User: The target is a probable chorismate pyruvate-lyase from Gammaproteobacteria: MYALQPLGYHPKESNWQDYHHFTSSQLPGKVRPWLLDRGSLTQRLIKSSKGQFKVQVLSQQWQRPRLSEATLLGLQHREMAIIREVALLCAGQPWVFARSVIPASSLVGRLRRLRKFNDSSLGEMLFRDPSMRRYPFQIAAIDGQSPQLPASMQASGQLWGRRCRFELAARPIMVSEIFLPDFIP

The starting minibinder is: NDDDDDEKIIRLANYILATIWDKYRYKGSTKEELIEYAREKTKETGNKEILEELIEIIKEMFNQ

Backbone model:
């Protein structure tokens, strides 16, 4: 870490809040039912796109999580993770940008296979795992020019995202999803 | 018990990995230097599996 400031001070992180801090009127009607859906996002995207769903893996690398992510997951200081970023394509259009944080401490036992997860939906895998436990969603308004988005996905205006702490076999994993401008469900 | 010992080893490996990342990113350490660091820091554990996993992760870092 070359900067002396705490990593969590990074001004580019969005303000993630537990979902109950938002009234319905604060969440745009188009994305609101998707932000609050406790079901499988992947299955809903498949249905909405009439089966024209594909995961495009943008990156999967060892990285240090953002401070807010480490805090959500209860990680030790400086703990490393596999960071996976994908576009969820519906009829060839990027509808969702998804980021997964898989802490090094979670890559034990049968979960070691997640180090090299392929072009399948990680979120769907989590949803089908019988050991899965899910925490309440956090929601954020996302600046469309936020560095949290790849440059190719940046947009004018405000987007919305959600994230969730999952546990598989009591090991934490985070998944966040940002609904992109081409998201037309 | 064995679960507590496993958690201690996992915590050690995670600490070593975090330091390896700092050396990789900020010190320009070579792959070989980081592998030697991992050998030195794990030698007293007698745990070959943890060393092998750290070496694999180091190799992955240099391939990304």
């Amino acid at each position: 870490m070359y900067a002396l400031q705490p990593l969590g001070y990074h001004p580019k992180e969005s303000n993630w809040q537990d979902y109950h801090h938002f009234t319905s009127s604060q969440l745009p009607g188009k994305v609101r039912p998707w932000l609050l859906d406790r079901g499988s996002l992947t299955q809903r995207l498949i249905k909405s796109s009439k089966g024209q769903f594909k995961v495009q893996v943008l990156s999967q690398q060892w990285q240090r999580p953002r401070l807010s992510e480490a805090t959500l997951l209860g990680l030790q200081h400086r703990e490393m993770a596999i960071i996976r970023e994908v576009a969820l394509l519906c009829a060839g259009q990027p509808w969702v940008f998804a980021r997964s944080v898989i802490p090094a401490s979670s890559l034990v036992g049968r979960l070691r296979r997640l180090r090299k997860f392929n072009d399948s939906s990680l979120g769907e895998m989590l949803f089908r795992d019988p050991s899965m436990r899910r925490y309440p969603f956090q929601i954020a308004a996302i600046d469309g020019q936020s560095p949290q988005l790849p440059a190719s996905m940046q947009a004018s205006g405000q987007l919305w995202g959600r994230r969730c702490r999952f546990e598989l076999a009591a090991r934490p994993i985070m998944v966040s999803e940002i609904f992109l401008p081409d998201f037309i469900p | 018990n064995d679960d507590d010992d496993d958690e201690k080893i996992i915590r050690l490996a995670n600490y070593i990995l975090a330091t390896i990342w700092d050396k990789y990113r900020y010190k320009g350490s070579t792959k070989e230097e980081l592998i030697e660091y991992a050998r030195e820091k794990t030698k007293e554990t007698g745990n070959k599996e943890i060393l092998e996993e750290l070496i694999e992760i180091i190799k992955e870092m240099f391939n990304q």

How does it sit?

Expert: Its first and third helices form the interface. Binder L17, W21, I57 and M61 gather around target W62, while I10 and N14 rest against the target near S105. Acidic binder residues pair with target R64, R78, R112, R115, K116 and R171. All structures and binding effects here are model predictions, with no experiment behind them.

User: What does I57→Y do in the binder?

Expert: I57, in the third helix, lies against target W62. The mutant is predicted to bind more weakly. Tyrosine touches W62 and also target M80, but the pose shifts and binder W21 leaves W62. The ring is probably too bulky for the original arrangement.

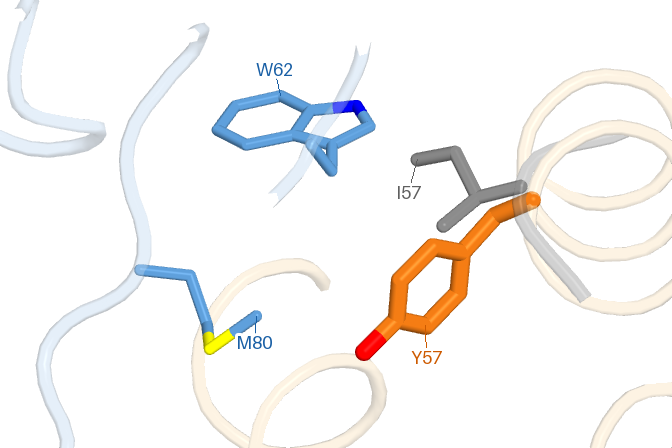
I57→Y by target W62 and M80, with the old binder overlaid on the new pose, the old side chain gray, the new orange and target residues blue. Throughout, dashed lines are the polar contacts of just the one model drawn; the description keeps to bonds found in a majority of the models.

User: And A18→V?

Expert: A18, in the first helix, nestles against target R78, and its backbone hydrogen-bonds to target R64. Valine is predicted to be severely damaging. No reliable pose emerges, so crowding by the branched side chain is only a guess.

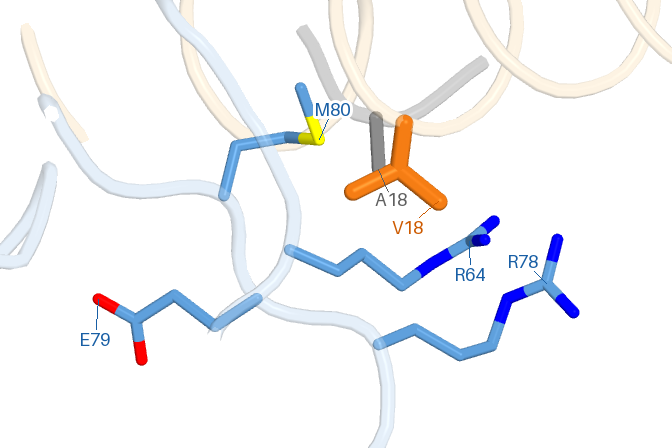
A18→V with target R64, R78, E79 and M80.

User: What about I57→V?

Expert: This shortens the isoleucine resting on target W62 and is predicted to be tolerated. Valine still reaches W62, which apparently suffices, although binder E56 loses its salt bridge to target R115.

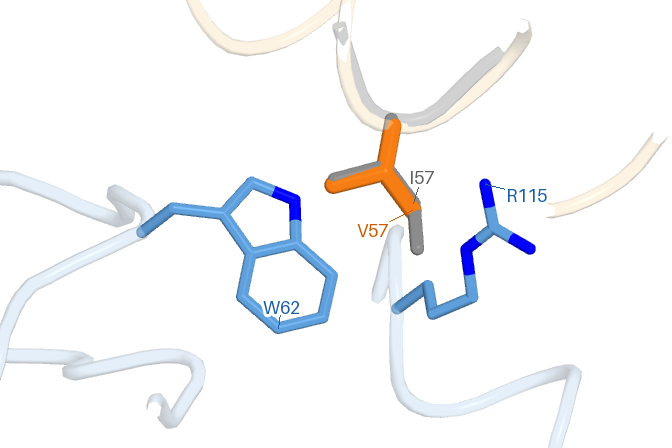
I57→V beside target W62 and R115.

User: How does E53→D fare?

Expert: E53, in the third helix, forms a salt bridge with target R112. The substitution is predicted to be advantageous and gives the best design so far. Aspartate pairs with both R112 and R115, perhaps because its shorter chain places the charge between them. Binder Y26 also gains a hydrogen bond to the backbone of target Q5.

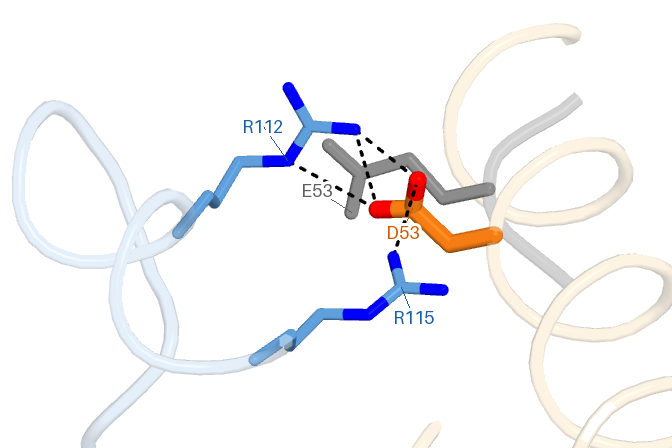
E53→D with target R112 and R115.

User: With D53 carried forward, what does I57→M do?

Expert: Replacing the isoleucine on target W62 leaves predicted binding about the same. Methionine keeps that contact and reaches target R115, while the binder's Y26 hydrogen bond and its E56 bridge to target K116 disappear. A flexible chain seems to fit where tyrosine's rigid ring does not.

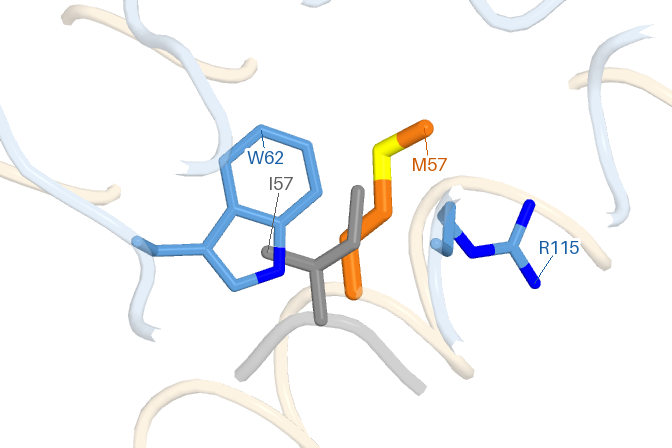
I57→M near target W62 and R115.

User: And N14→V?

Expert: In the best design so far, N14 of the first helix hydrogen-bonds to target Q76 and touches A104 and S105. The mutant is predicted to bind more tightly, so V14 is kept alongside D53. Valine fits against target Q76, E79, A104 and S105, though binder Y26 loses its hydrogen bond. Nonpolar packing seems worth more here than asparagine's polar contact.

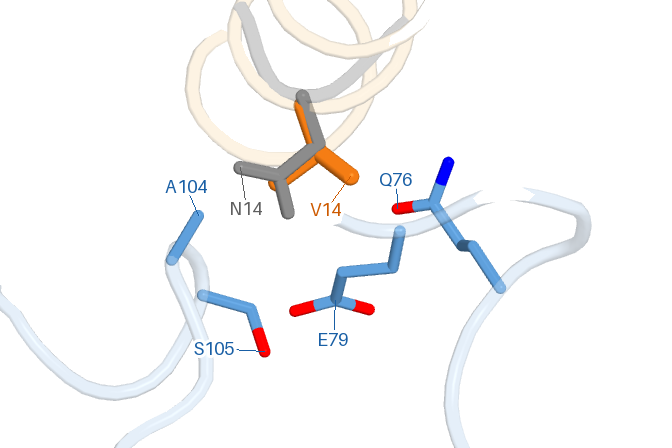
N14→V among target Q76, E79, A104 and S105.

User: What happens with E56→Q?

Expert: E56, in the third helix, bridges to target R115 and K116. Removing its charge is predicted to be tolerated. Glutamine only grazes R115, suggesting those bridges add little, perhaps because binder D53 and E60 also pair with that arginine.

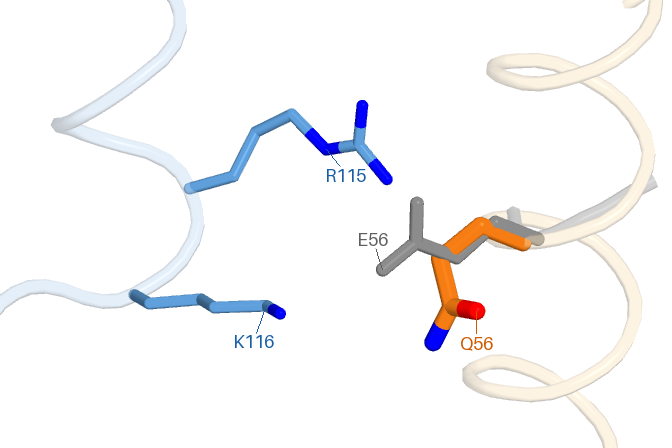
E56→Q beside target R115 and K116.

User: What about going back with D53→E?

Expert: D53 pairs with target R112 and R115. The reversal is predicted to be neutral, and D53 stays. Glutamate holds only R112, and binder T19 loses its hydrogen bond to target R78. Aspartate's earlier advantage does not reappear with V14 present, so the extra bridge is an uncertain explanation for it.

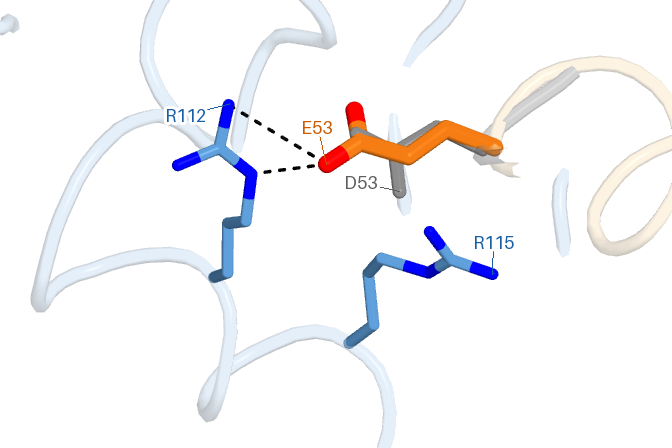
D53→E with target R112 and R115.

User: And E60→I?

Expert: Binder E60, late in the third helix, hydrogen-bonds to target W62 and forms a salt bridge with R115. This mutant is predicted to bind far more weakly. Isoleucine touches target I82 instead, while binder V14 and W21 lose contact with target Q76 and Q63, respectively. A nonpolar side chain probably cannot replace the carboxylate linking W62 and R115.

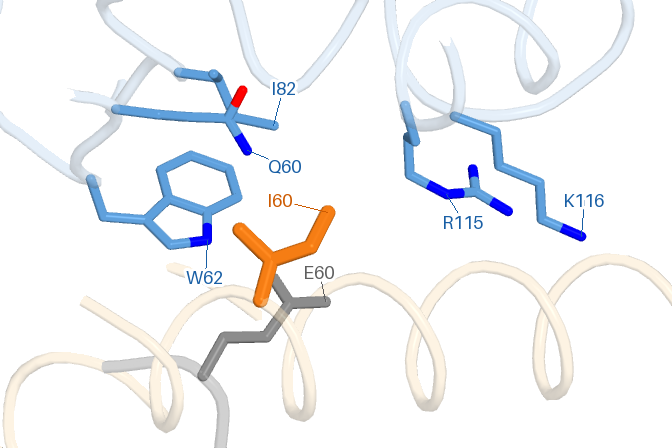
E60→I with target Q60, W62, I82, R115 and K116.

User: How about R25→K?

Expert: R25, in the first helix, hydrogen-bonds to the backbone of target Q5. Lysine is predicted to be tolerated. It makes no lasting target contact, so that bond looks dispensable.

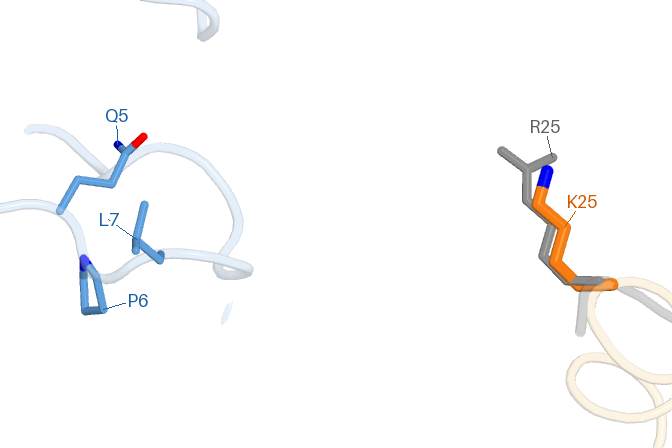
R25→K near target Q5, P6 and L7.

User: And R25→L?

Expert: This replaces the same arginine, with its bond to target Q5, and is predicted to be damaging. Leucine also lacks a stable target contact. Binder E60 gains a bridge to target K116 but loses its bond to W62, and binder T19 and W21 lose contacts too. Since lysine is tolerated without the Q5 bond, a charged or polar side chain may be what matters.

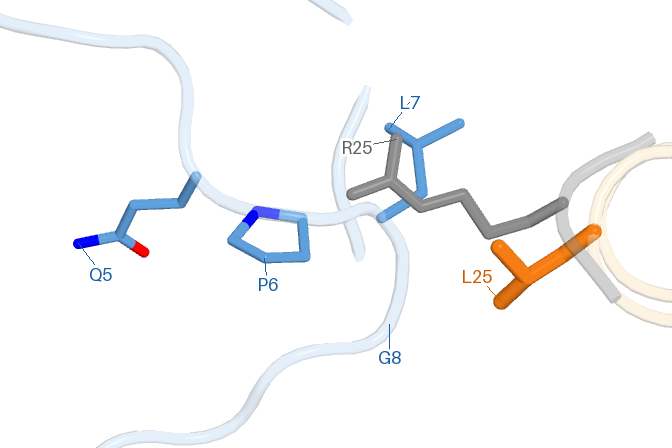
R25→L near target Q5, P6, L7 and G8.

User: What does E60→G do?

Expert: It removes the side chain linking target W62 and R115. The effect is predicted to be severely damaging. Glycine makes no persistent contact, and nearby binder M61 and Q64 lose their packing on target W62 and Q61, respectively. Glycine may loosen the helix, but isoleucine's similar outcome points to the missing carboxylate.

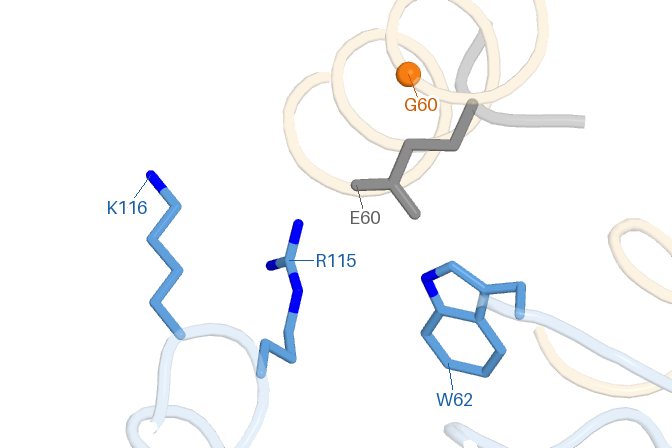
E60→G with target W62, R115 and K116.

User: And E56→G?

Expert: The glutamate pairing with target R115 and K116 goes, with little predicted change in binding. Glycine merely brushes R115. As with glutamine, these bridges appear expendable.

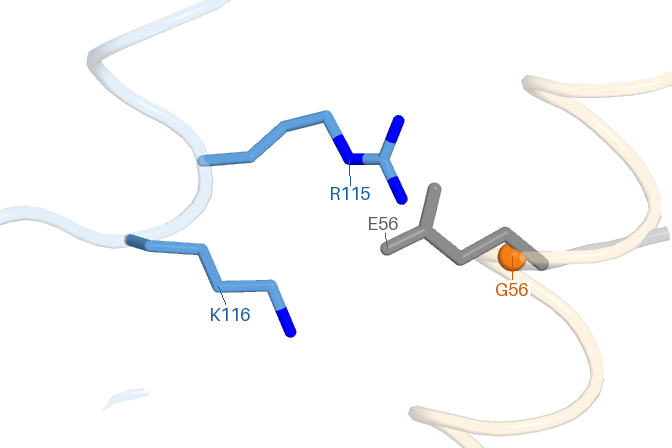
E56→G beside target R115 and K116.

User: What about Y15→W?

Expert: Y15, in the first helix, only skims target Q76 and R78. Tryptophan is predicted to be tolerated. Its contact with both is just as faint, so the larger ring seems to find nothing more to hold.

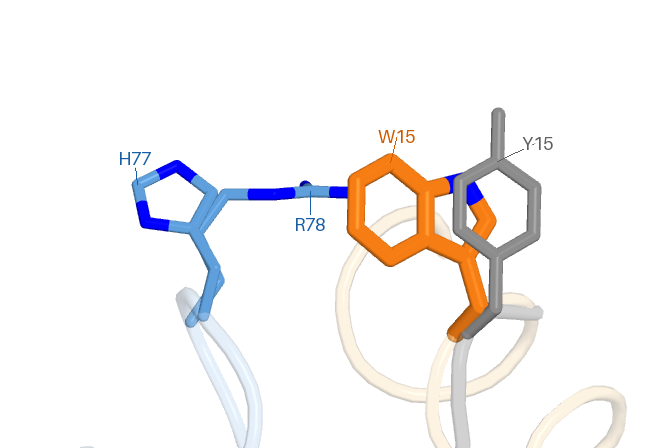
Y15→W near target H77 and R78.

User: And Y15→H?

Expert: Exchanging the tyrosine that skims target Q76 and R78 is predicted to be neutral. Histidine retains just a light touch on Q76, consistent with a peripheral position.

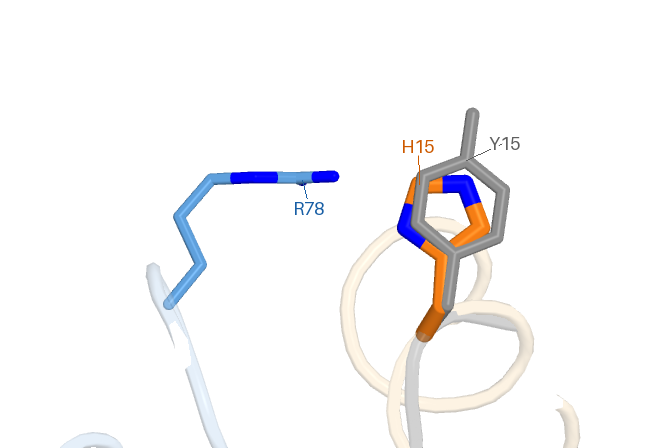
Y15→H near target R78.

User: How does V14→S fare?

Expert: V14 sits against target Q76, E79, A104 and S105. With serine, the binder is predicted to bind more weakly. Serine scarcely reaches E79, and binder T19 loses its bond to target R78. Together with the asparagine comparison, this suggests the site prefers some nonpolar bulk.

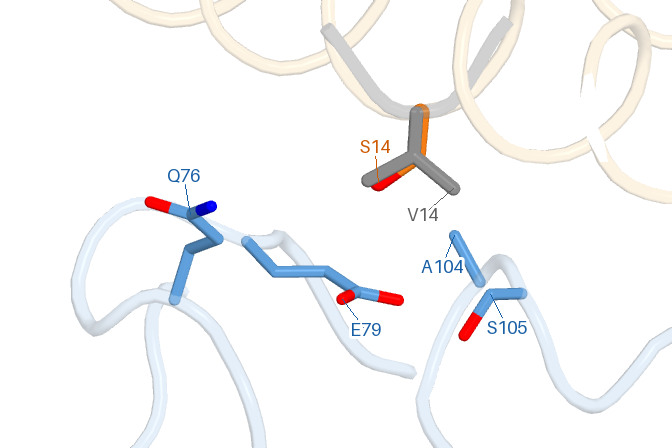
V14→S among target Q76, E79, A104 and S105.

User: And Y15→F?

Expert: This takes the hydroxyl off the ring bordering target Q76 and R78, and predicted binding is essentially unchanged. Phenylalanine grazes only Q76, so the hydroxyl seems unimportant.

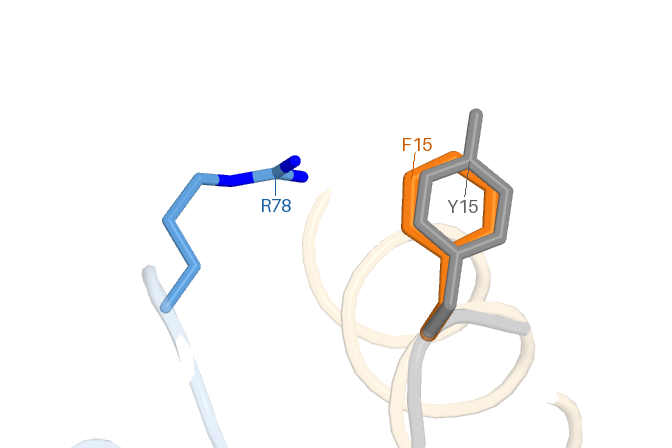
Y15→F near target R78.

User: What does E49→I do?

Expert: E49, in the third helix, forms a salt bridge with target R112. Isoleucine is predicted to be tolerated. It hardly contacts R112, but binder D53 still pairs with that arginine, which may cover the loss.

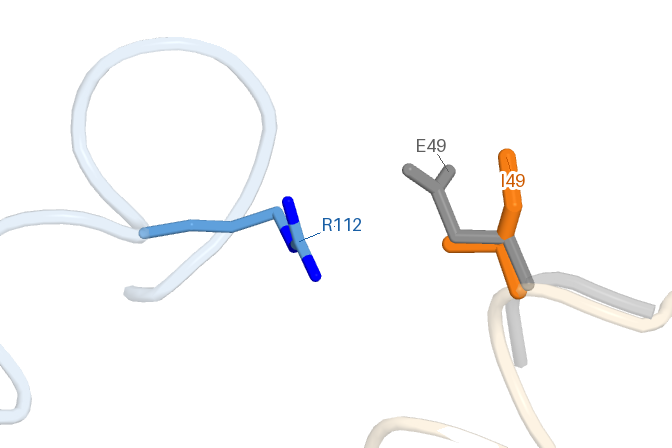
E49→I beside target R112.

User: Which design is best overall?

Expert: The one with N14→V + E53→D, predicted to bind far more tightly than the start, with a confidently modelled interface: NDDDDDEKIIRLAVYILATIWDKYRYKGSTKEELIEYAREKTKETGNKEILEDLIEIIKEMFNQ

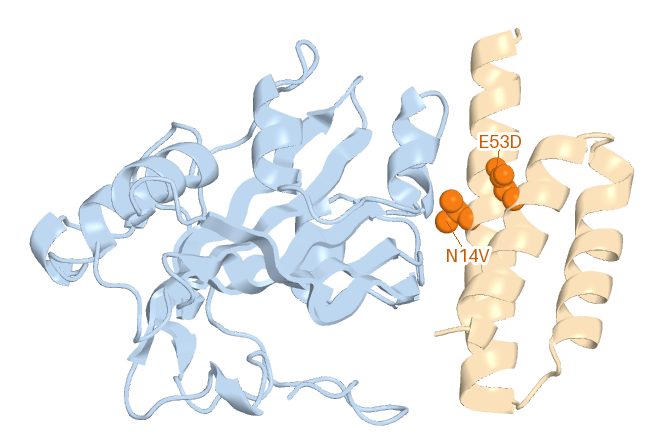
The whole final complex, with the target pale blue, the binder pale orange and the side chains that differ from the start as orange spheres.

User: What does this target want from a binder?

Expert: The predictions favor a nonpolar cluster around target W62, with glutamate at binder position 60 linking that tryptophan to target R115. Binder L17, W21 and M61 belong to the cluster, though none is varied here. Position 57 accepts isoleucine, valine or methionine.

On the first helix, they favor valine at 14 against target A104 and S105, alanine at 18 beside target R78, and arginine or lysine at 25. Position 53 does well with an acid facing target R112, with aspartate holding an uncertain edge. The salt bridges from binder 49 and 56 can each be given up singly, and position 15 accepts every ring tried.

The predictions argue against removing the carboxylate at binder 60, adding branched bulk at 18, or placing tyrosine at 57, serine at 14 or leucine at 25.